Student: The target is a T9SS type A sorting domain-containing protein from an Aerophobetes bacterium: MRADLKVGLPAVAPALESLIVYPNPFKAAAGHSYITFEALTKEVTIRIFTLSGELVRKVELPFQYSWNWDLKNEQGEDVARGIYLYLVTNEAGEMRRGKIAVL

The starting antibody Fv, numbered sequentially along each chain, is: VH: QVQLQQPGSELVRPGASVKLSCKASGYTITNDFMHWVKQRPGQGLEWIGNILQGFGFINYNEKFKRKATLTVDTSSNTAYMELSSLTSEDSAVYFCTVNDGKYWGQGTSVTVSS VL: DVVMTQTPLSLPVSLGDQASISCRSSQSLLSSSGNNYLHWYLQKPGQSPKLLIYKASNRASGVPDRFSGSGSGTDFTLKISRVEAEDLGVYFCSQDLRDKYTFGGGTKLEIK

The predicted pose of the binder on its target:
Amino acid sequence: MRADLKVGLPAVAPALESLIVYPNPFKAAAGHSYITFEALTKEVTIRIFTLSGELVRKVELPFQYSWNWDLKNEQGEDVARGIYLYLVTNEAGEMRRGKIAVL
Amino acid sequence: QVQLQQPGSELVRPGASVKLSCKASGYTITNDFMHWVKQRPGQGLEWIGNILQGFGFINYNEKFKRKATLTVDTSSNTAYMELSSLTSEDSAVYFCTVNDGKYWGQGTSVTVSS
Amino acid sequence: DVVMTQTPLSLPVSLGDQASISCRSSQSLLSSSGNNYLHWYLQKPGQSPKLLIYKASNRASGVPDRFSGSGSGTDFTLKISRVEAEDLGVYFCSQDLRDKYTFGGGTKLEIK
């Protein structure tokens, strides 16, 4: 028996309306290891930008309920402390955007 | 059904400006990068730039920084590209595209003629 | 800037032949998440480009399985197993790893 298996969750969320992104702020000193994007729909693209609009990370997730950002850019380097912007979009044309503080 | 509607052609004089439209239906363009692409007759594709209106991000190919101006009117769900100081080198078909290249407009043929 | 080099420039074929088109990028298109941001388009005369293959190897909706993409990093290949008349046109590769496109120069697939 997998005691950590979540029973009753759908394979993906029906809409991005339920998207939650946590922890925010991210605090490595508090033992945080990643930022979770949860309640994703099918066919999602997640983009993370600096405040100046430079792309930090882009992933495409065809069928996945959540994704963990390890705080690394596309080159595998740890991101600097600061404010980051995220954009989550899907093939159905939905989107959610927000800010993440990395301390 | 996603559609990007562009006018078929524009005839303009050298030195003038033209503002090309790309009206989306079935897709909210403020939430995605809208890209513009140039194609001269019988030639390849050149990326002009993009706009992500929701964050106010605009990026230009350096070649087009002083040629093109990208905007989006969110109330009409329409992207615009203004081309200034037109020369014969600007005679081309101009496409808009969204959703990482999944949806393309039919293109606007711009002819710069004296 | 990421430069895309596409070969051949022209590819004459007979119907039913296999066709192979190469695309090379000046930088790796492989993201840290394992996706190759390399895409293939077909453009027929007077039409806009149509997406065929996205992320190196995934066929877009409605694209026949005679089209296949392969490769990773800097070297990519599009194959057509049996060319049909509807496949004629110009093929482009593109990259958008940082949401800024560059395109290959194109390969004209035409009847010999």

Tutor: All structures and binding effects here are computed, and none has been tested experimentally.

Student: The first round changes heavy phenylalanine 55 to leucine and light serine 33 to alanine. Phe55 rests on target Phe49, Leu85, Tyr86 and Arg97, while Ser33 grazes Arg57, Lys58 and Val59. Could this cost the binder some grip?

Tutor: Yes, the predicted grip loosens, and no reliable binding arrangement emerges. Either mutation could be responsible.

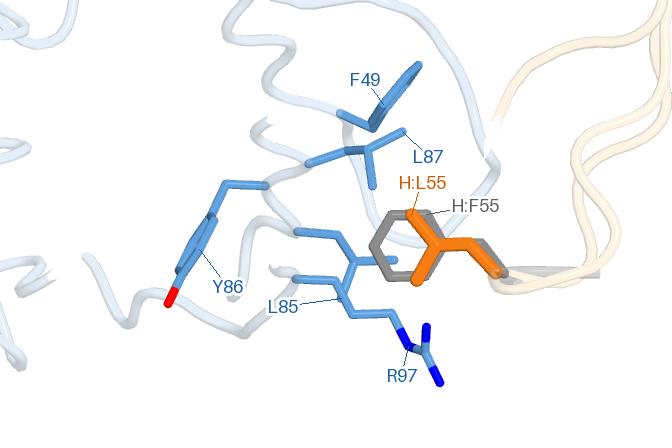
Heavy phenylalanine 55 to leucine near target Phe49, Leu85 and Arg97, with the old side chain gray, the new orange and target residues blue. The close-ups each come from a single predicted structure, whose polar contacts are dashed; the text goes by what most predictions agree on, which may be fewer bonds.

Student: Heavy Phe33 lies against target Arg47 and Phe49. Tell me whether phenylalanine 33 to leucine affects binding.

Tutor: It seems to: predicted binding improves, making this the current lead. Leucine keeps only the Arg47 contact, but heavy Phe57 gains target Leu51 and Ser52. The smaller side chain may let neighboring loops settle closer.

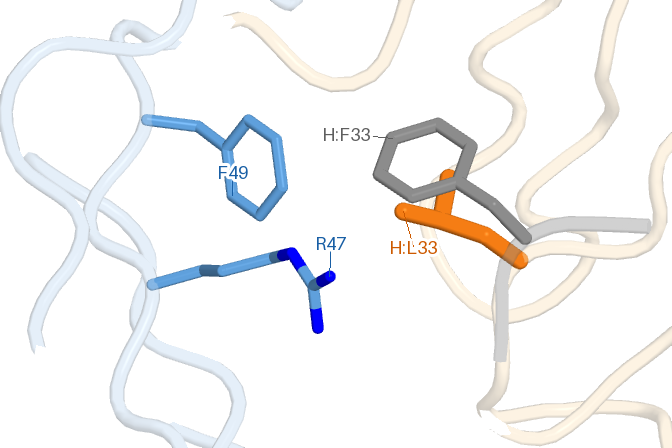
Heavy phenylalanine 33 to leucine beside target Arg47 and Phe49.

Student: Heavy Asn31 touches target Met95 and hydrogen-bonds to Arg97. Is binding lower or higher after asparagine 31 to tyrosine?

Tutor: Lower, in the prediction. Tyrosine keeps those contacts and adds target Leu87, but heavy Tyr27 leaves Gly93 and heavy Lys102 loses its bond to the Glu91 backbone. The ring may push its neighbors away.

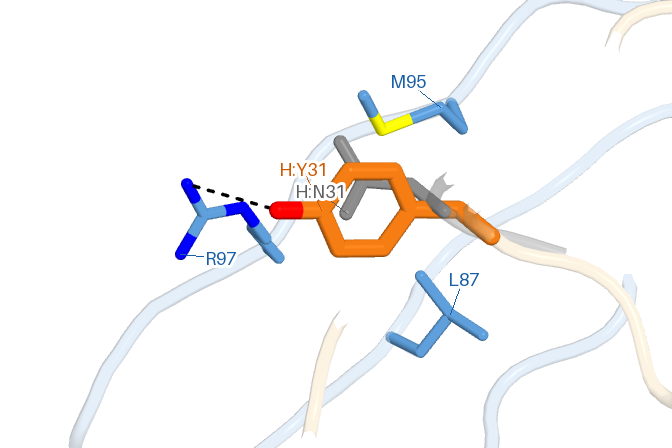
Heavy asparagine 31 to tyrosine by target Leu87, Met95 and Arg97.

Student: Heavy Gly54 hydrogen-bonds to target Arg97 through its backbone. Does the glycine 54 to aspartate variant retain less affinity than the current lead?

Tutor: Yes, far less is predicted, with no dependable placement. Aspartate might seem suited to arginine, but perhaps its size or charge disturbs this close approach.

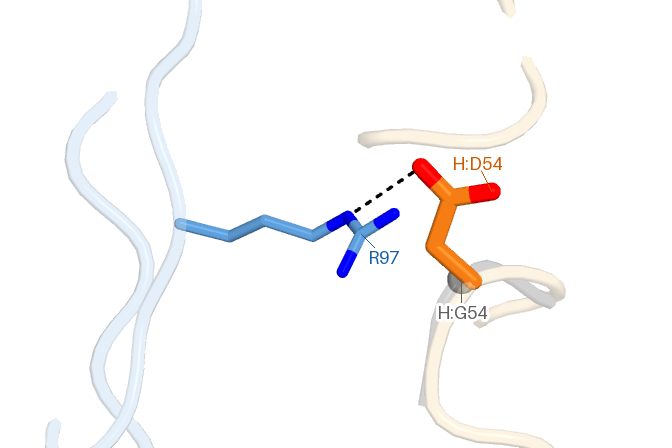
Heavy glycine 54 to aspartate near target Arg97.

Student: Heavy Phe57 covers target Phe49, Leu51, Ser52, Gly53 and Leu85, and heavy Lys102 salt-bridges Glu91. Could phenylalanine 57 to tryptophan plus lysine 102 to glutamate cost some grip?

Tutor: Yes, the modeled grip loosens sharply, leaving the placement uncertain. Tryptophan may crowd the patch and glutamate may repel Glu91, but their effects can't be separated.

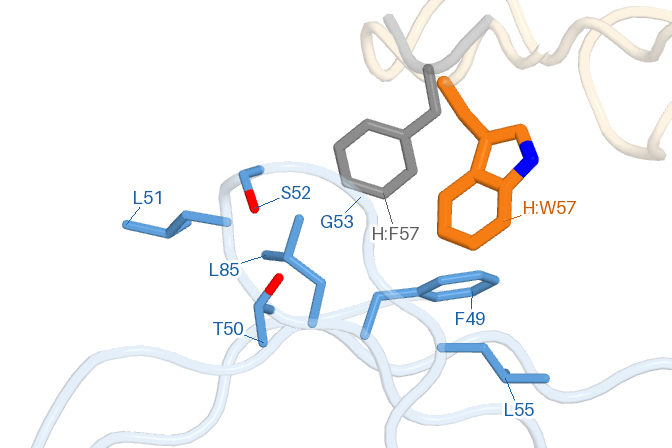
Heavy phenylalanine 57 to tryptophan, overlaid on the earlier complex near target Phe49, Gly53 and Leu85.

Student: Light Asp99 salt-bridges target Arg47 and Lys58. Tell me whether aspartate 99 to valine affects binding.

Tutor: It seems to: predicted binding weakens greatly, and no convincing arrangement remains. Valine cannot balance those two positive charges, which probably removes an anchor.

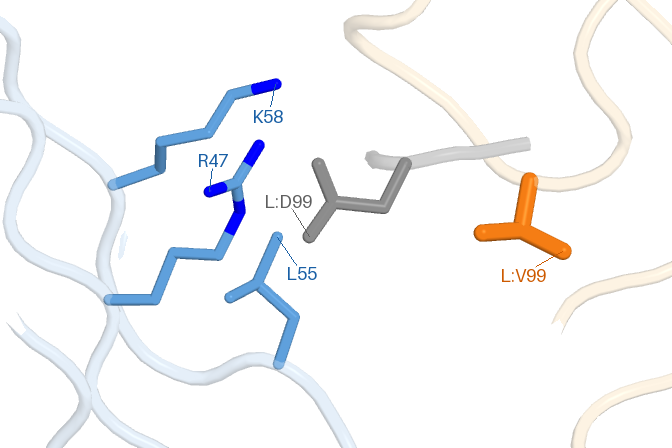
Light aspartate 99 to valine, overlaid on the earlier complex near target Arg47 and Lys58.

Student: Heavy Asp100 also salt-bridges target Arg47. Is binding lower or higher after aspartate 100 to lysine?

Tutor: Much higher, by prediction, so the current lead takes on Lys100. It bridges to target Glu60 and Glu91. Aspartate sat near Glu60 in the starting design, so the reversal probably turns repulsion into attraction.

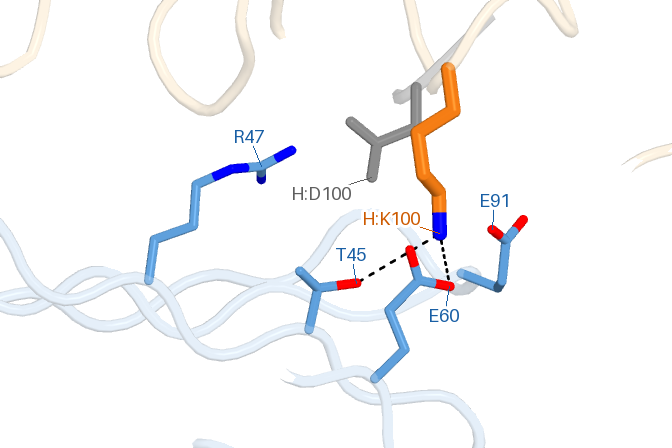
Heavy aspartate 100 to lysine among target Arg47, Glu60 and Glu91.

Student: Heavy Phe55 now contacts target Phe49, Leu85, Tyr86, Leu87 and Arg97. Does the phenylalanine 55 to arginine variant retain less affinity?

Tutor: Yes, far less is expected. Arginine finds no lasting partner, heavy Leu52 leaves Phe49, and heavy Gly54 loses Arg97. A positive charge likely suits neither the hydrophobic patch nor the neighboring arginine.

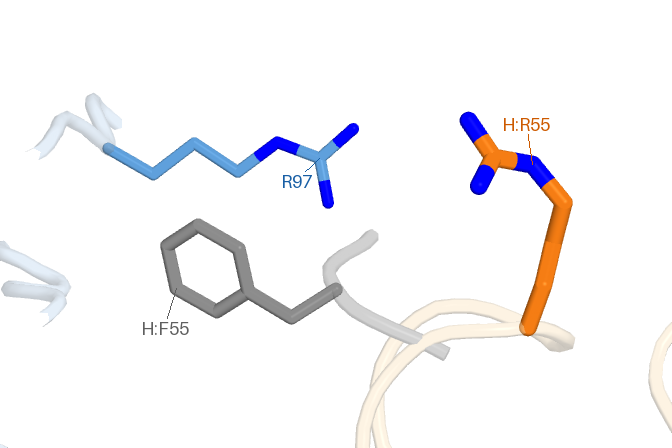
Heavy phenylalanine 55 to arginine near target Arg97, with the earlier binder superimposed.

Student: With heavy Phe55 on that same patch and light Ser33 against target Val59, could phenylalanine 55 to leucine plus serine 33 to aspartate cost some grip?

Tutor: No, the predicted grip tightens, and both join the current lead. Leucine keeps the patch except Tyr86. Light Asp33 still touches Val59, and it and light Asn35 now hydrogen-bond to the target's Glu60 backbone. Those bonds may explain the gain, though this round cannot divide the credit.

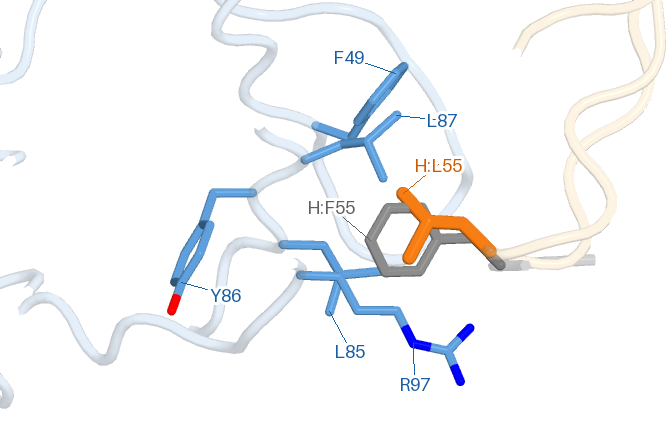
Heavy phenylalanine 55 to leucine against target Phe49, Leu85, Leu87 and Arg97.

Student: Light Ser31 only brushes target Lys58 and Glu74. Tell me whether serine 31 to alanine affects binding.

Tutor: It doesn't appear to in the model, so the current lead stands. Alanine still skims Glu74, and the hydroxyl seems dispensable.

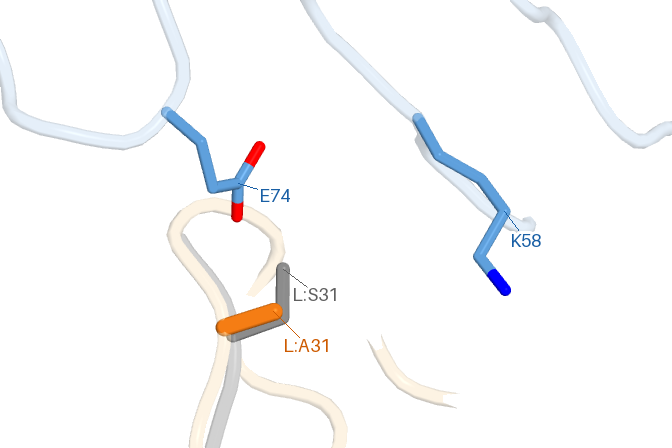
Light serine 31 to alanine near target Lys58 and Glu74.

Student: Light Asn35 hydrogen-bonds to the target's Glu60 backbone. Is binding lower or higher after asparagine 35 to histidine?

Tutor: Neither; the prediction is essentially the same, and asparagine stays. Histidine leans on Glu60 and preserves the bond, apparently doing the same job.

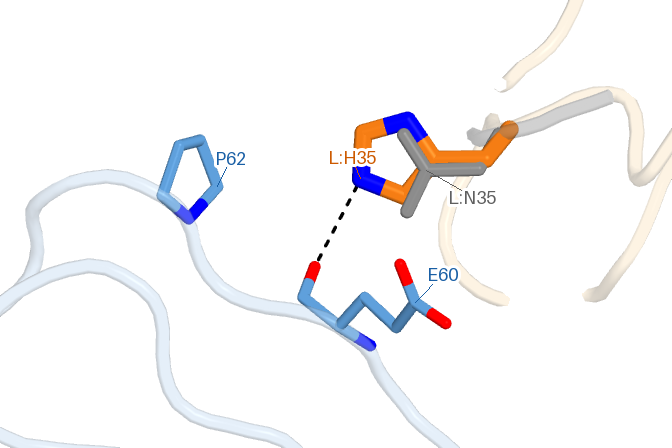
Light asparagine 35 to histidine by target Glu60 and Pro62.

Student: Light Asp33 touches target Val59 and bonds to the Glu60 backbone. Does the aspartate 33 to arginine variant retain less affinity?

Tutor: Yes, less is predicted. Arginine keeps Val59 but bonds to target Gln64 instead, and light Asn35 also loses the Glu60 backbone. A short hydrogen-bond acceptor seems better suited to this strand.

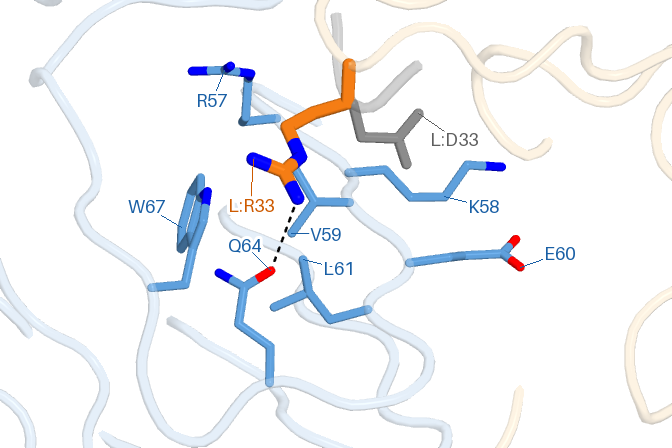
Light aspartate 33 to arginine near target Val59, Glu60 and Gln64.

Student: Heavy Asn99 hardly reaches target Glu91. Could asparagine 99 to glycine cost some grip?

Tutor: No, the computed grip stays about as before, and the current lead is kept. Glycine makes no stable contact, while heavy Lys100 regains a bridge to Glu91. The asparagine probably contributes little.

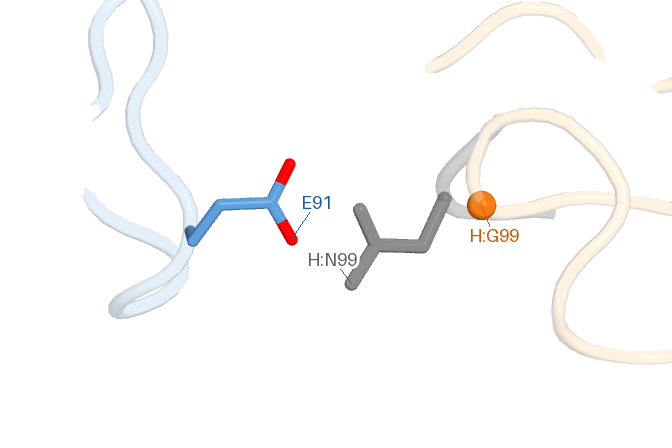
Heavy asparagine 99 to glycine near target Glu91.

Student: Light Asp99 still pairs with target Arg47 and Lys58. Tell me whether aspartate 99 to serine affects binding.

Tutor: It seems to: predicted binding weakens severely. The binder shifts position, with serine meeting target Pro10, Ala11 and Tyr65. Both valine and polar serine fare badly, suggesting the negative charge matters.

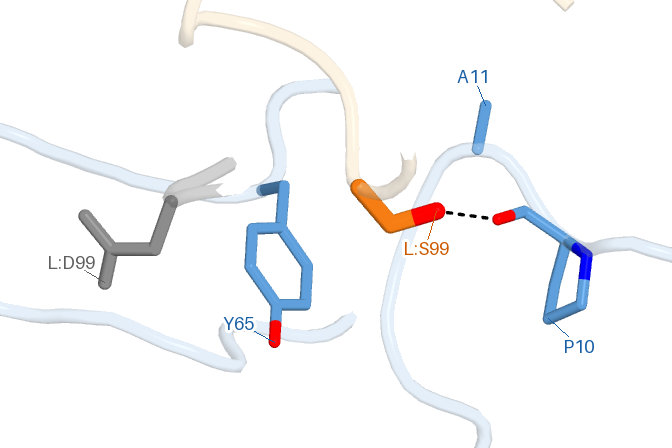
Light aspartate 99 to serine with target Pro10, Ala11 and Tyr65, the earlier binder superimposed.

Student: Light Ser31 sits loosely by target Lys58 and Glu74. Is binding lower or higher after serine 31 to arginine?

Tutor: Much lower, in the model. Arginine salt-bridges Glu74, but light Leu97 loses its backbone bond to Lys58 and heavy Lys100 packs less against Glu60. Since alanine is tolerated, bulk or positive charge near Lys58 may be the trouble.

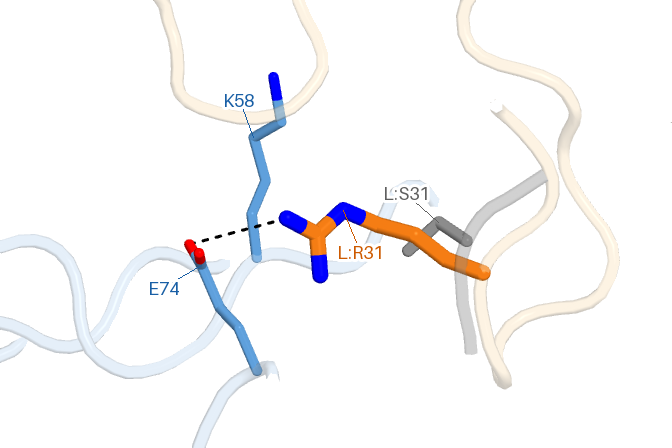
Light serine 31 to arginine near target Lys58 and Glu74.

Student: Heavy Leu55 contacts target Phe49, Leu85, Leu87 and Arg97, and heavy Asn99 grazes Glu91. Does leucine 55 to phenylalanine plus asparagine 99 to glycine leave less affinity?

Tutor: No, predicted affinity is about the same, so neither is adopted. Phenylalanine regains target Tyr86, and glycine again has no steady partner. Because glycine alone is neutral, leucine and phenylalanine look interchangeable here, which points to light Asp33 as the source of the earlier gain.

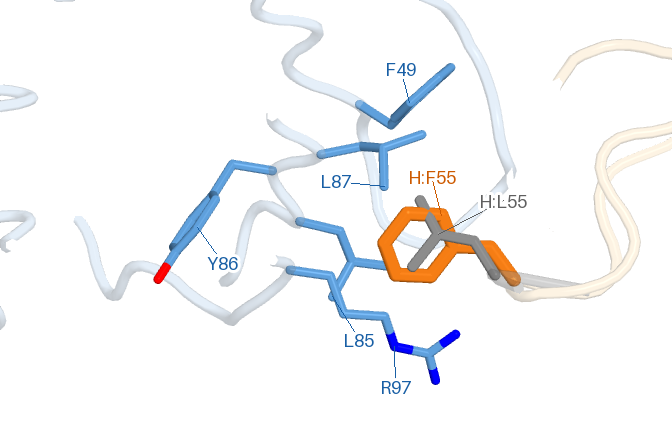
Heavy leucine 55 to phenylalanine against target Phe49, Leu85, Tyr86 and Leu87.

Student: Heavy Gly54 and light Asp96 bond through their backbones to target Arg97 and Lys58, respectively. Could glycine 54 to serine plus aspartate 96 to threonine cost some grip?

Tutor: No, the predicted grip is essentially unchanged, and the current lead remains. Both bonds survive, probably because they need no particular side chain, provided it fits.

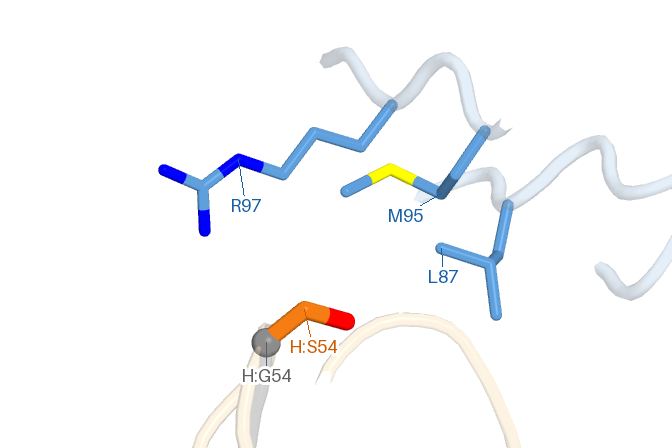
Heavy glycine 54 to serine near target Leu87, Met95 and Arg97.

Student: Which design comes out best?

Tutor: The one with heavy Leu33, Leu55 and Lys100 and light Asp33. It is predicted to bind far better than the start, with a confidently modeled interface: VH: QVQLQQPGSELVRPGASVKLSCKASGYTITNDLMHWVKQRPGQGLEWIGNILQGLGFINYNEKFKRKATLTVDTSSNTAYMELSSLTSEDSAVYFCTVNKGKYWGQGTSVTVSS VL: DVVMTQTPLSLPVSLGDQASISCRSSQSLLSSDGNNYLHWYLQKPGQSPKLLIYKASNRASGVPDRFSGSGSGTDFTLKISRVEAEDLGVYFCSQDLRDKYTFGGGTKLEIK

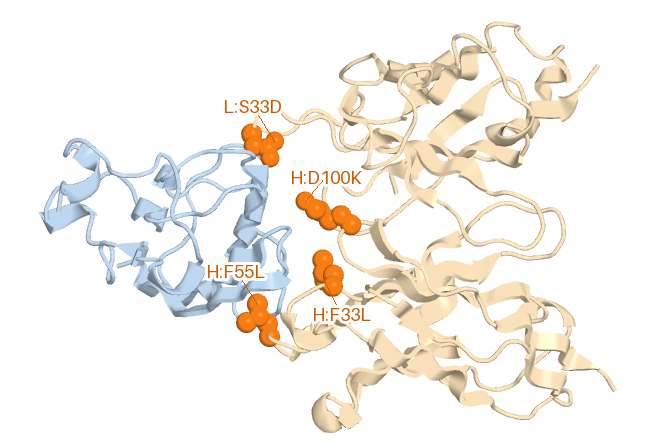
The final complex, with the target pale blue, the binder pale orange and the changed side chains as orange spheres.

Student: What does this target want from a binder?

Tutor: The predictions favor hydrophobic side chains over target Phe49, Leu85 and Leu87: heavy Leu52, Phe57 and either leucine or phenylalanine at 55. Nearby, heavy 33 does better with leucine than phenylalanine.

They also favor matched charges, with light Asp99 facing target Arg47 and Lys58, and heavy Lys100, heavy Lys102 and light Lys55 facing Glu60 and Glu91. Light Asp33, with asparagine or histidine at light 35, holds the Glu60 backbone.

They favor keeping heavy 54 and light 31 small and uncharged. The changes to avoid are removing the charge at light 99, tyrosine at heavy 31, aspartate at heavy 54, and arginine at heavy 55, light 31 or light 33. A new contact, even a salt bridge, can come at the expense of existing ones.